# Substitutions in a minibinder against a bacterial HIT family protein

The target is a bacterial HIT family protein.

Target sequence: MHTLVIAKRHVTDYFDLYQPELNAIQSMLKAQREQILAEDPAVRGFNVGINAGTDAGQTIFHVHVHLIPRREYDVADPRGGVRGVIPEKQKY

Starting binder sequence: QKSRREMFEEFLAQYPDPEDRKALEETFEIYNLMRYVHANPGNFLVTPISDENVEEFEERFGKLPEKHQELFIAMLDFMAEMQKRNQ

Predicted starting complex, target first:
Amino acid sequence: MHTLVIAKRHVTDYFDLYQPELNAIQSMLKAQREQILAEDPAVRGFNVGINAGTDAGQTIFHVHVHLIPRREYDVADPRGGVRGVIPEKQKY
Amino acid sequence: QKSRREMFEEFLAQYPDPEDRKALEETFEIYNLMRYVHANPGNFLVTPISDENVEEFEERFGKLPEKHQELFIAMLDFMAEMQKRNQ
């Protein structure tokens, strides 16, 4: 159950969000995490990510946050986690 | 109990400009990629129907002009409120 949290204000850069907006994003992520855990006991981990800037893969210039539930063996080797966005750095 | 299309028609009635209505029809198609929408004062939480719908959302929403992205956000706000009343 891949989830997106989308800011209502049109802001391109995650780092330009105001603190109340960041607090609200965190609250939504926490509530959604709890709901996913309650609905799917196979989920025991999450990745949280943003693409900030075109060199990081940002293609939508309106802030949104990804919440990605993870399960045992949904990839062959999950070690390194978010370092795997640069495959050569996953295990260095 | 109103369908998504019926709720959207109520929102669309607020926009007399045909160009805005055309843009809003596209935004409604993007909205229909989502299984669930929840709102708080600053954000929407959306749950796509599938992982493929995440990719389609990013492509279609990302290609919208900024004005049309703003129309999408306004529509989501309306739809979230209508869903609350529909329960």
């Amino acid at each position: 159950m891949h989830t997106l949290v989308i800011a209502k204000r049109h802001v391109t850069d995650y780092f330009d969000l105001y603190q109340p907006e960041l607090n609200a994003i965190q609250s939504m992520l926490k509530a959604q995490r709890e709901q996913i855990l309650a609905e799917d006991p196979a989920v025991r981990g999450f990745n949280v990510g943003i693409n900030a800037g075109t060199d990081a893969g940002q293609t939508i210039f309106h802030v949104h946050v990804h919440l990605i539930p993870r399960r045992e063996y949904d990839v062959a080797d999950p070690r390194g986690g978010v370092r795997g966005v640069i495959p050569e750095k996953q295990k260095y | 109990q109103k369908s998504r299309r019926e709720m959207f028609e109520e929102f669309l009635a607020q926009y007399p400009d045909p160009e805005d209505r055309k843009a809003l029809e596209e935004t409604f198609e993007i909205y229909n990629l989502m299984r669930y929408v929840h709102a708080n004062p600053g954000n929407f939480l959306v749950t796509p129907i599938s992982d493929e719908n995440v990719e389609e959302f990013e492509e279609r929403f990302g290609k919208l002009p900024e004005k049309h992205q703003e129309l999408f956000i306004a529509m989501l706000d309306f739809m979230a409120e209508m869903q609350k009343r529909n329960q």

All structures and outcomes described here are computed predictions, and none is an experimental measurement.

## Leu45 to Met and Phe57 to Leu

Changing the binder's Leu45 to Met and Phe57 to Leu leaves the modelled interface about as good as before. In strand 2, Met45 still meets the target's Thr3, Met28 and Gln32 but loses Val5. In helix 3, Leu57 only grazes the target's Leu4, where Phe covered both Leu4 and Ile6. This thinner packing appears tolerable, and the starting sequence remains the working design.

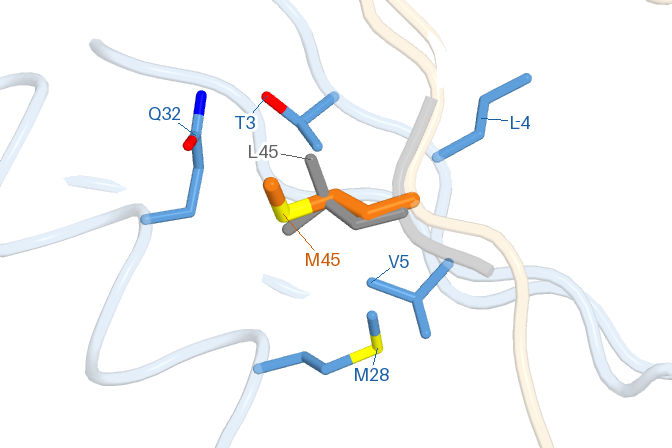
Leu45 to Met beside the target's Thr3, Val5, Met28 and Gln32, with the old side chain in gray, the new one in orange and target residues in blue. Each close-up shows one of several predicted models, with close polar atoms joined by dashes; the text counts only contacts that most of the models share.

## Glu58 to Leu

Substituting Glu58 to Leu is predicted to destabilize the complex severely. Glu58, in helix 3, lies against the target's Ile60 and hydrogen bonds to its His64 and His66. Leucine has no polar group to offer these histidines, a plausible cause, although the mutant cannot be placed reliably enough to read its contacts. It is discarded.

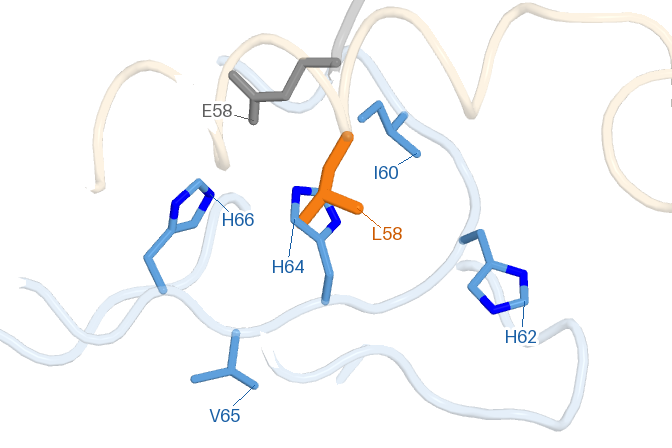
Glu58 to Leu, laid onto the earlier pose near the target's Ile60, His62, His64 and His66.

## Gly42 to Asp and Phe44 to Ile

With Gly42 to Asp and Phe44 to Ile, the modelled interface improves. Loop residue 42 keeps its backbone hydrogen bond with the target's Lys8 and now touches the target's Glu21, despite their like charges. Ile44, in strand 2, preserves the backbone pairing with the target's Ile6 and the packing against Lys8. Added contact and the strand preference of isoleucine could each contribute, but their effects cannot be separated. This mutant becomes the working design.

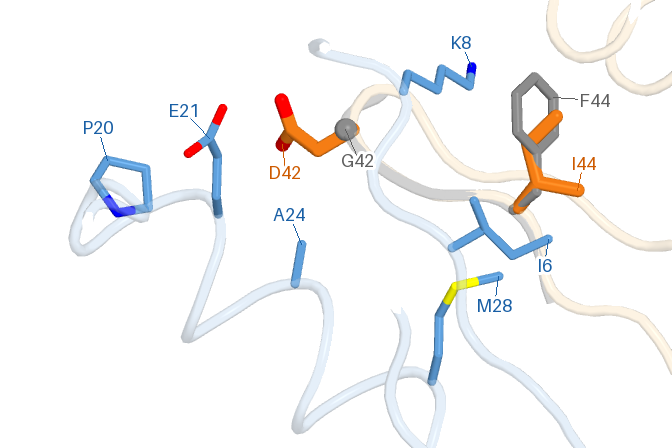
Gly42 to Asp and Phe44 to Ile, with the target's Ile6, Lys8 and Glu21.

## Pro48 to Phe

The predicted effect of Pro48 to Phe is negative. In strand 2, proline only brushes the target's His2 and Leu4, whereas the aromatic ring rests against Leu4. Further along, however, the binder's Asn40 and Asp42 lose their backbone hydrogen bonds to the target's Lys8. That loss probably outweighs the local gain, and Pro48 stays.

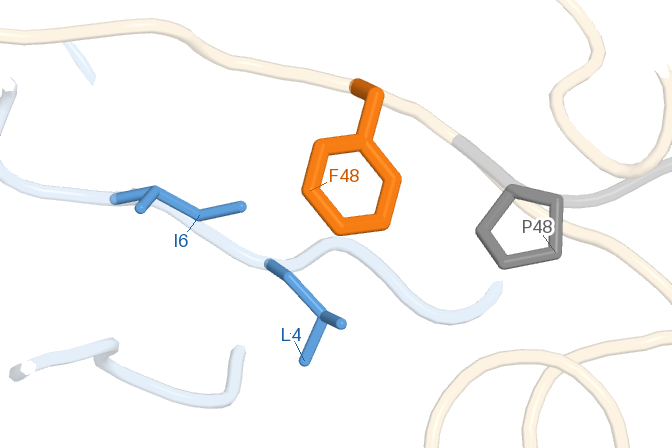
Pro48 to Phe near the target's Leu4 and Ile6, with the old binder laid onto the new pose.

## Arg35 to Lys

Arg35 to Lys makes no appreciable difference to the prediction. Arginine, in strand 1, makes marginal contact with the target's Met1, and lysine has no consistent partner. Exchanging one long cation for another at the periphery seems to cost little, and the working design is unchanged.

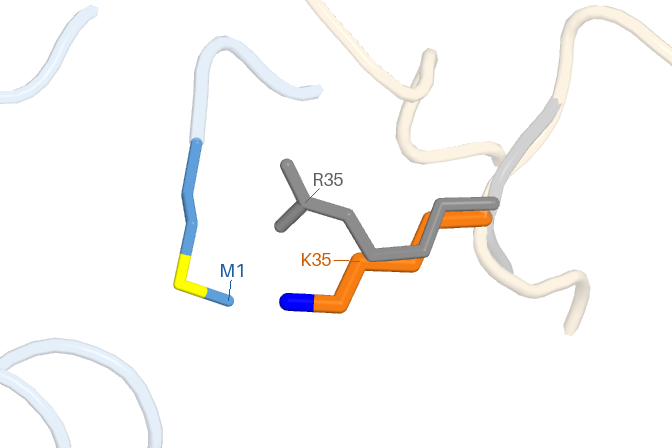
Arg35 to Lys near the target's Met1.

## Asp42 to Pro and Phe57 to Leu

The modelled interface deteriorates when Asp42 to Pro is combined with Phe57 to Leu. Pro42 still hydrogen bonds to the target's Lys8 but leaves Glu21, and Leu57 retains the target's Leu4 without Ile6. The binder shifts, and its Asn43 takes over the backbone pairing with Lys8. Because Leu57 is tolerated in an earlier pair, suspicion falls on proline, which constrains the loop and lacks a backbone NH. Neither substitution is kept.

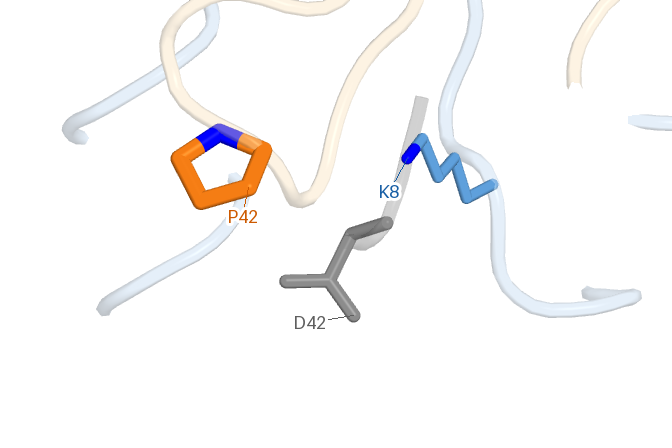
Asp42 to Pro beside the target's Lys8, with the old binder laid onto the new pose.

## Arg35 to Leu

Arg35 to Leu is predicted to destabilize the complex. Leucine makes fuller contact with the target's Met1, but the binder moves: its His38 leaves the target's Met28, and its Asn40 and Asp42 lose their backbone bonds to Lys8. Since lysine is tolerated here, a hydrophobic side chain may be favoring a poorer placement. Arg35 is retained.

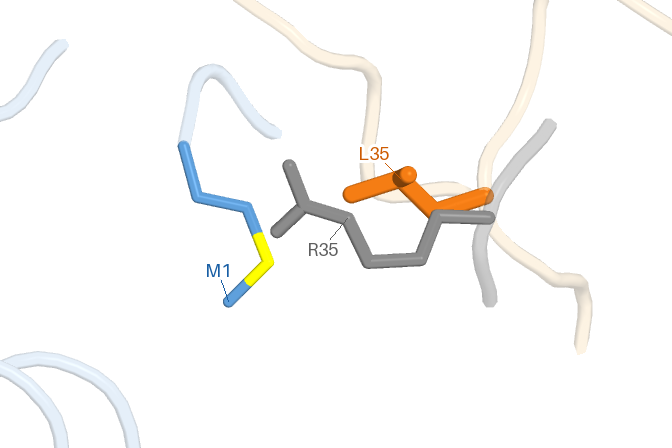
Arg35 to Leu next to the target's Met1.

## Pro41 to Tyr

For Pro41 to Tyr, the predicted effect is strongly negative. The backbone of this loop proline hydrogen bonds to the target's Lys8, whereas tyrosine lies against the target helix at Ala24, Ser27 and Met28. The binder is displaced, and backbone pairing with Lys8 passes from its Asp42 to its Asn43. Proline may hold the turn that aligns the following strand, and it stays.

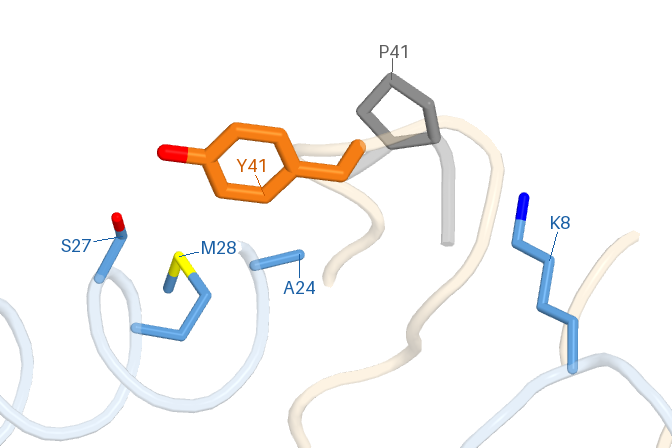
Pro41 to Tyr with the target's Lys8, Ala24, Ser27 and Met28.

## Glu66 to Gln and Gln69 to Lys

Together, Glu66 to Gln and Gln69 to Lys have an essentially neutral predicted effect. Both lie in the binder's helix 4. Gln66 adds a hydrogen bond to its existing contact with the target's His10, and Lys69 settles against the target's His62, which glutamine only skimmed. The contacts do not explain the absence of a gain, and the pair is not adopted.

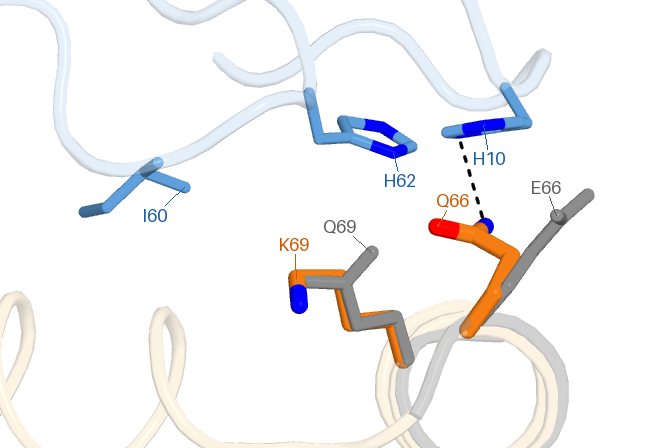
Glu66 to Gln and Gln69 to Lys beside the target's His10, Ile60 and His62.

## Ile44 to Val and Asp77 to Glu

The mutant carrying Ile44 to Val and Asp77 to Glu shows a sharp deterioration of the modelled interface. Strand 2 slips by one residue, so that the binder's Leu45 pairs with the target's Ile6 and Val44 faces the target's Val5, Ala24, Ile25 and Met28. In helix 4, Glu77 touches the target's Lys8 without the salt bridge that Asp77 makes. Either disruption could account for the result, and both substitutions are dropped.

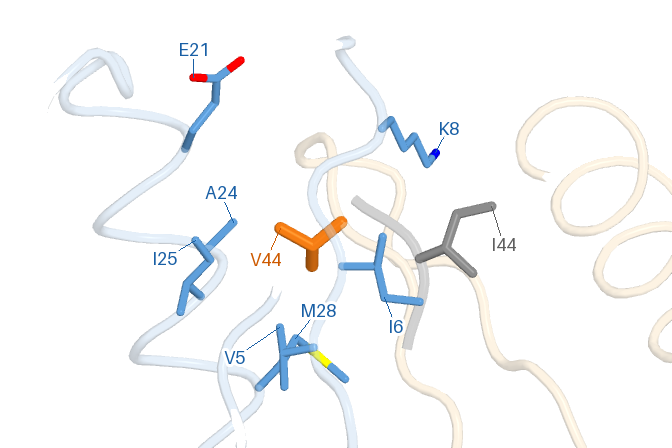
Ile44 to Val among the target's Val5, Ile6, Lys8, Ala24, Ile25 and Met28, with the old binder laid onto the new pose.

## Asn43 to Met

Asn43 to Met is predicted to stabilize the complex. Asparagine, in strand 2, contacts the target's Val5 and Ile25, and methionine extends this to Ile6, Ala7 and Ala24. A flexible, nonpolar side chain probably suits this hydrophobic space between the target's strand and helix better than a short amide. The binder's Val46 also regains contact with Ile6. Met43 enters the working design.

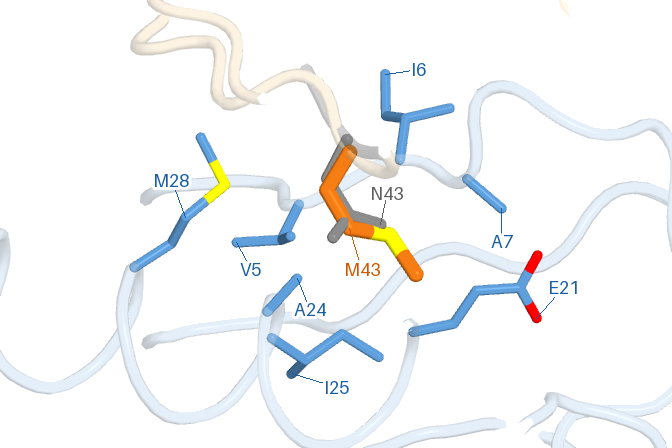
Asn43 to Met among the target's Val5, Ile6, Ala7, Ala24 and Ile25.

## Asn40 to Trp and Asp42 to Tyr

The modelled interface is effectively unchanged in quality by Asn40 to Trp and Asp42 to Tyr. Both positions keep their backbone bonds to the target's Lys8. Trp40, in strand 1, spreads from the target's Met28 to Ala24 and Ser27, while Tyr42 covers its Pro20, Glu21 and Ala24 and removes the like-charge pairing. These apparent gains yield no net benefit, for reasons the contacts do not reveal, so the working design stands.

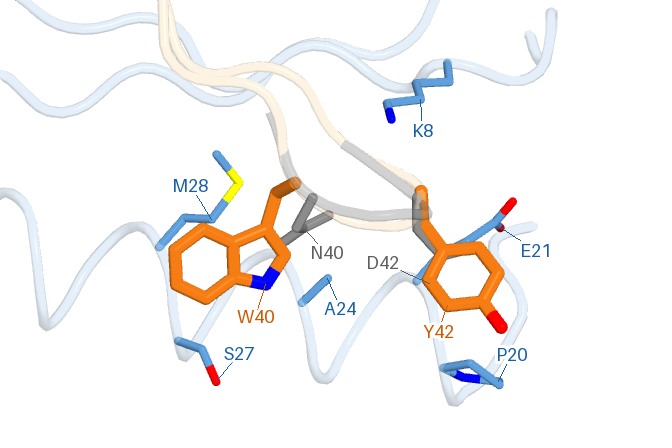
Asn40 to Trp and Asp42 to Tyr with the target's Lys8, Pro20, Glu21, Ala24, Ser27 and Met28.

## Asn40 to Arg and Glu58 to Ser

Asn40 to Arg with Glu58 to Ser has a negative predicted effect. Arg40 reproduces the contacts of asparagine with the target's Lys8 and Met28. Ser58, however, scarcely reaches the target's Ile60 and makes no bond to His64 or His66. The shortened side chain is the likelier cause, consistent with the Leu58 mutant, though it is not tested alone. Neither change is carried forward.

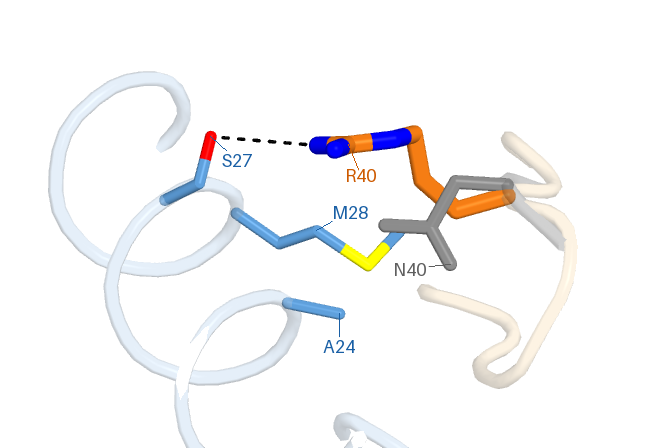
Asn40 to Arg near the target's Ala24, Ser27 and Met28.

## Tyr36 to His and Leu45 to Phe

Combining Tyr36 to His with Leu45 to Phe is predicted to destabilize the complex greatly. In strand 1, His36 loses the hydrogen bond that tyrosine makes to the target's Gln32. Phe45 meets the same target residues as leucine (Thr3, Val5, Met28 and Gln32), but its rigid ring may fit them less well. The two effects cannot be disentangled, and the mutant is set aside.

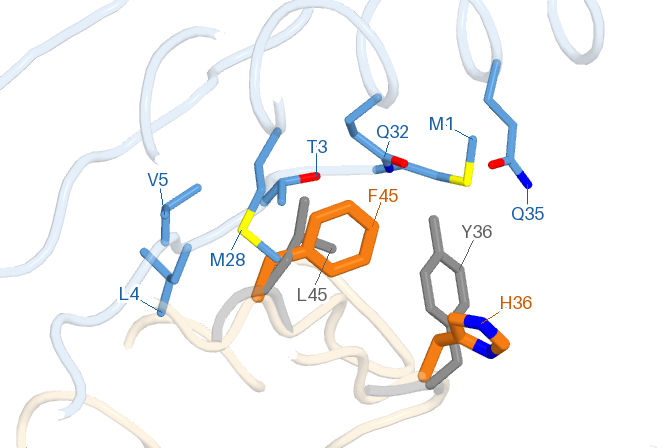
Tyr36 to His and Leu45 to Phe with the target's Thr3, Val5, Met28 and Gln32.

## Ile44 to Leu

With Ile44 to Leu, the modelled interface deteriorates markedly. Leu44 abandons the backbone pairing with the target's Ile6 and turns toward its Val5, Ala24 and Ile25. The binder shifts, and its Met43 replaces Asp42 as the backbone partner of Lys8. Phe and Ile hold the strand's alignment while the Val and Leu mutants do not, suggesting that precise shape matters beyond hydrophobicity or β-branching. Ile44 remains.

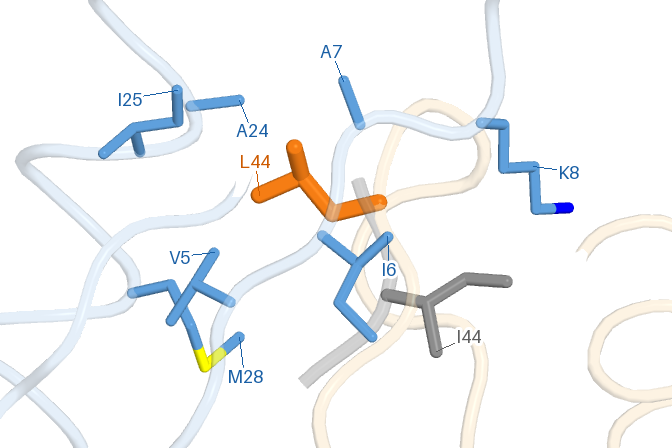
Ile44 to Leu among the target's Val5, Ile6, Lys8, Ala24 and Ile25.

## Pro48 to Phe alongside Met43

Introduced into the working design that now contains Met43, Pro48 to Phe has a positive predicted effect. Phe48 rests on the target's Leu4 and forms a backbone hydrogen bond with its His2, which proline only grazes, extending the strand pairing. The binder's Thr47 and Glu58 lose hydrogen bonds to the target's Gln32 and His66, respectively, but the bonds to Lys8 survive. Met43 is the only difference from the earlier Phe48 mutant, and it may anchor the strand enough to accommodate the ring. Phe48 is kept.

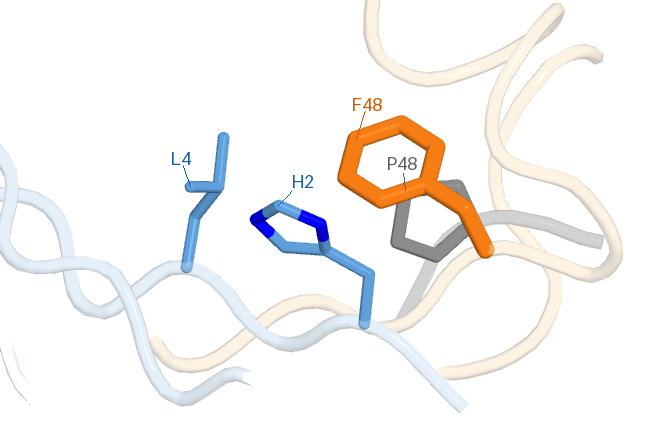
Pro48 to Phe beside the target's His2 and Leu4.

## What the target asks of a binder

The best design combines Gly42 to Asp, Asn43 to Met, Phe44 to Ile and Pro48 to Phe. Its modelled interface is confidently placed and greatly improved over the starting one.

Final binder sequence: QKSRREMFEEFLAQYPDPEDRKALEETFEIYNLMRYVHANPDMILVTFISDENVEEFEERFGKLPEKHQELFIAMLDFMAEMQKRNQ

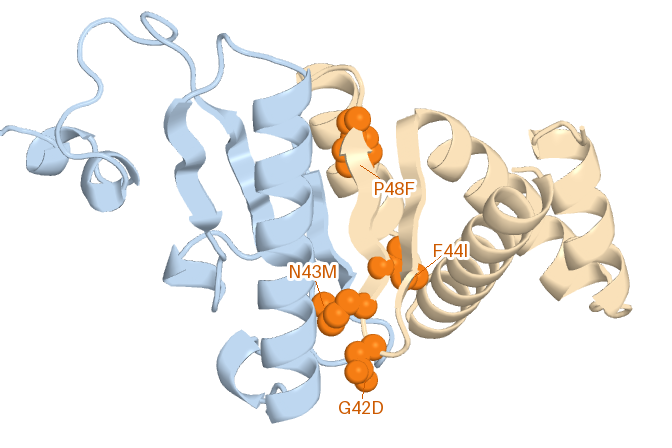
The whole final complex, with the target in pale blue, the binder in pale orange and the side chains that differ from the start as orange spheres.

The predictions favor a binder that pairs along the target's first strand, with binder positions 42, 44, 46 and 48 bonded through the backbone to Lys8, Ile6, Leu4 and His2, respectively. They favor methionine at 43 to fill the space between target strand and helix, isoleucine at 44, and an aliphatic or similarly flexible side chain (Leu or Met) at 45. An aromatic ring at 48 helps only with Met43 present.

Around this strand, the favored binder keeps proline at 41 and a long polar residue at 35. Glutamate at 58 suits the region around the target's Ile60 and nearby histidines, although its hydrogen bonds are not constant. Asp77, which forms a salt bridge with the target's Lys8, and Tyr36 are prudent to retain, though neither is tested alone.

The predictions chiefly disfavor substitutions that move the strand out of alignment or loosen its hold on Lys8, such as Leu35, Tyr41 and Leu44, along with the mutants containing Pro42 or Val44. Extra hydrophobic contact is expected to help only where that backbone pairing survives, and even there it guarantees no gain.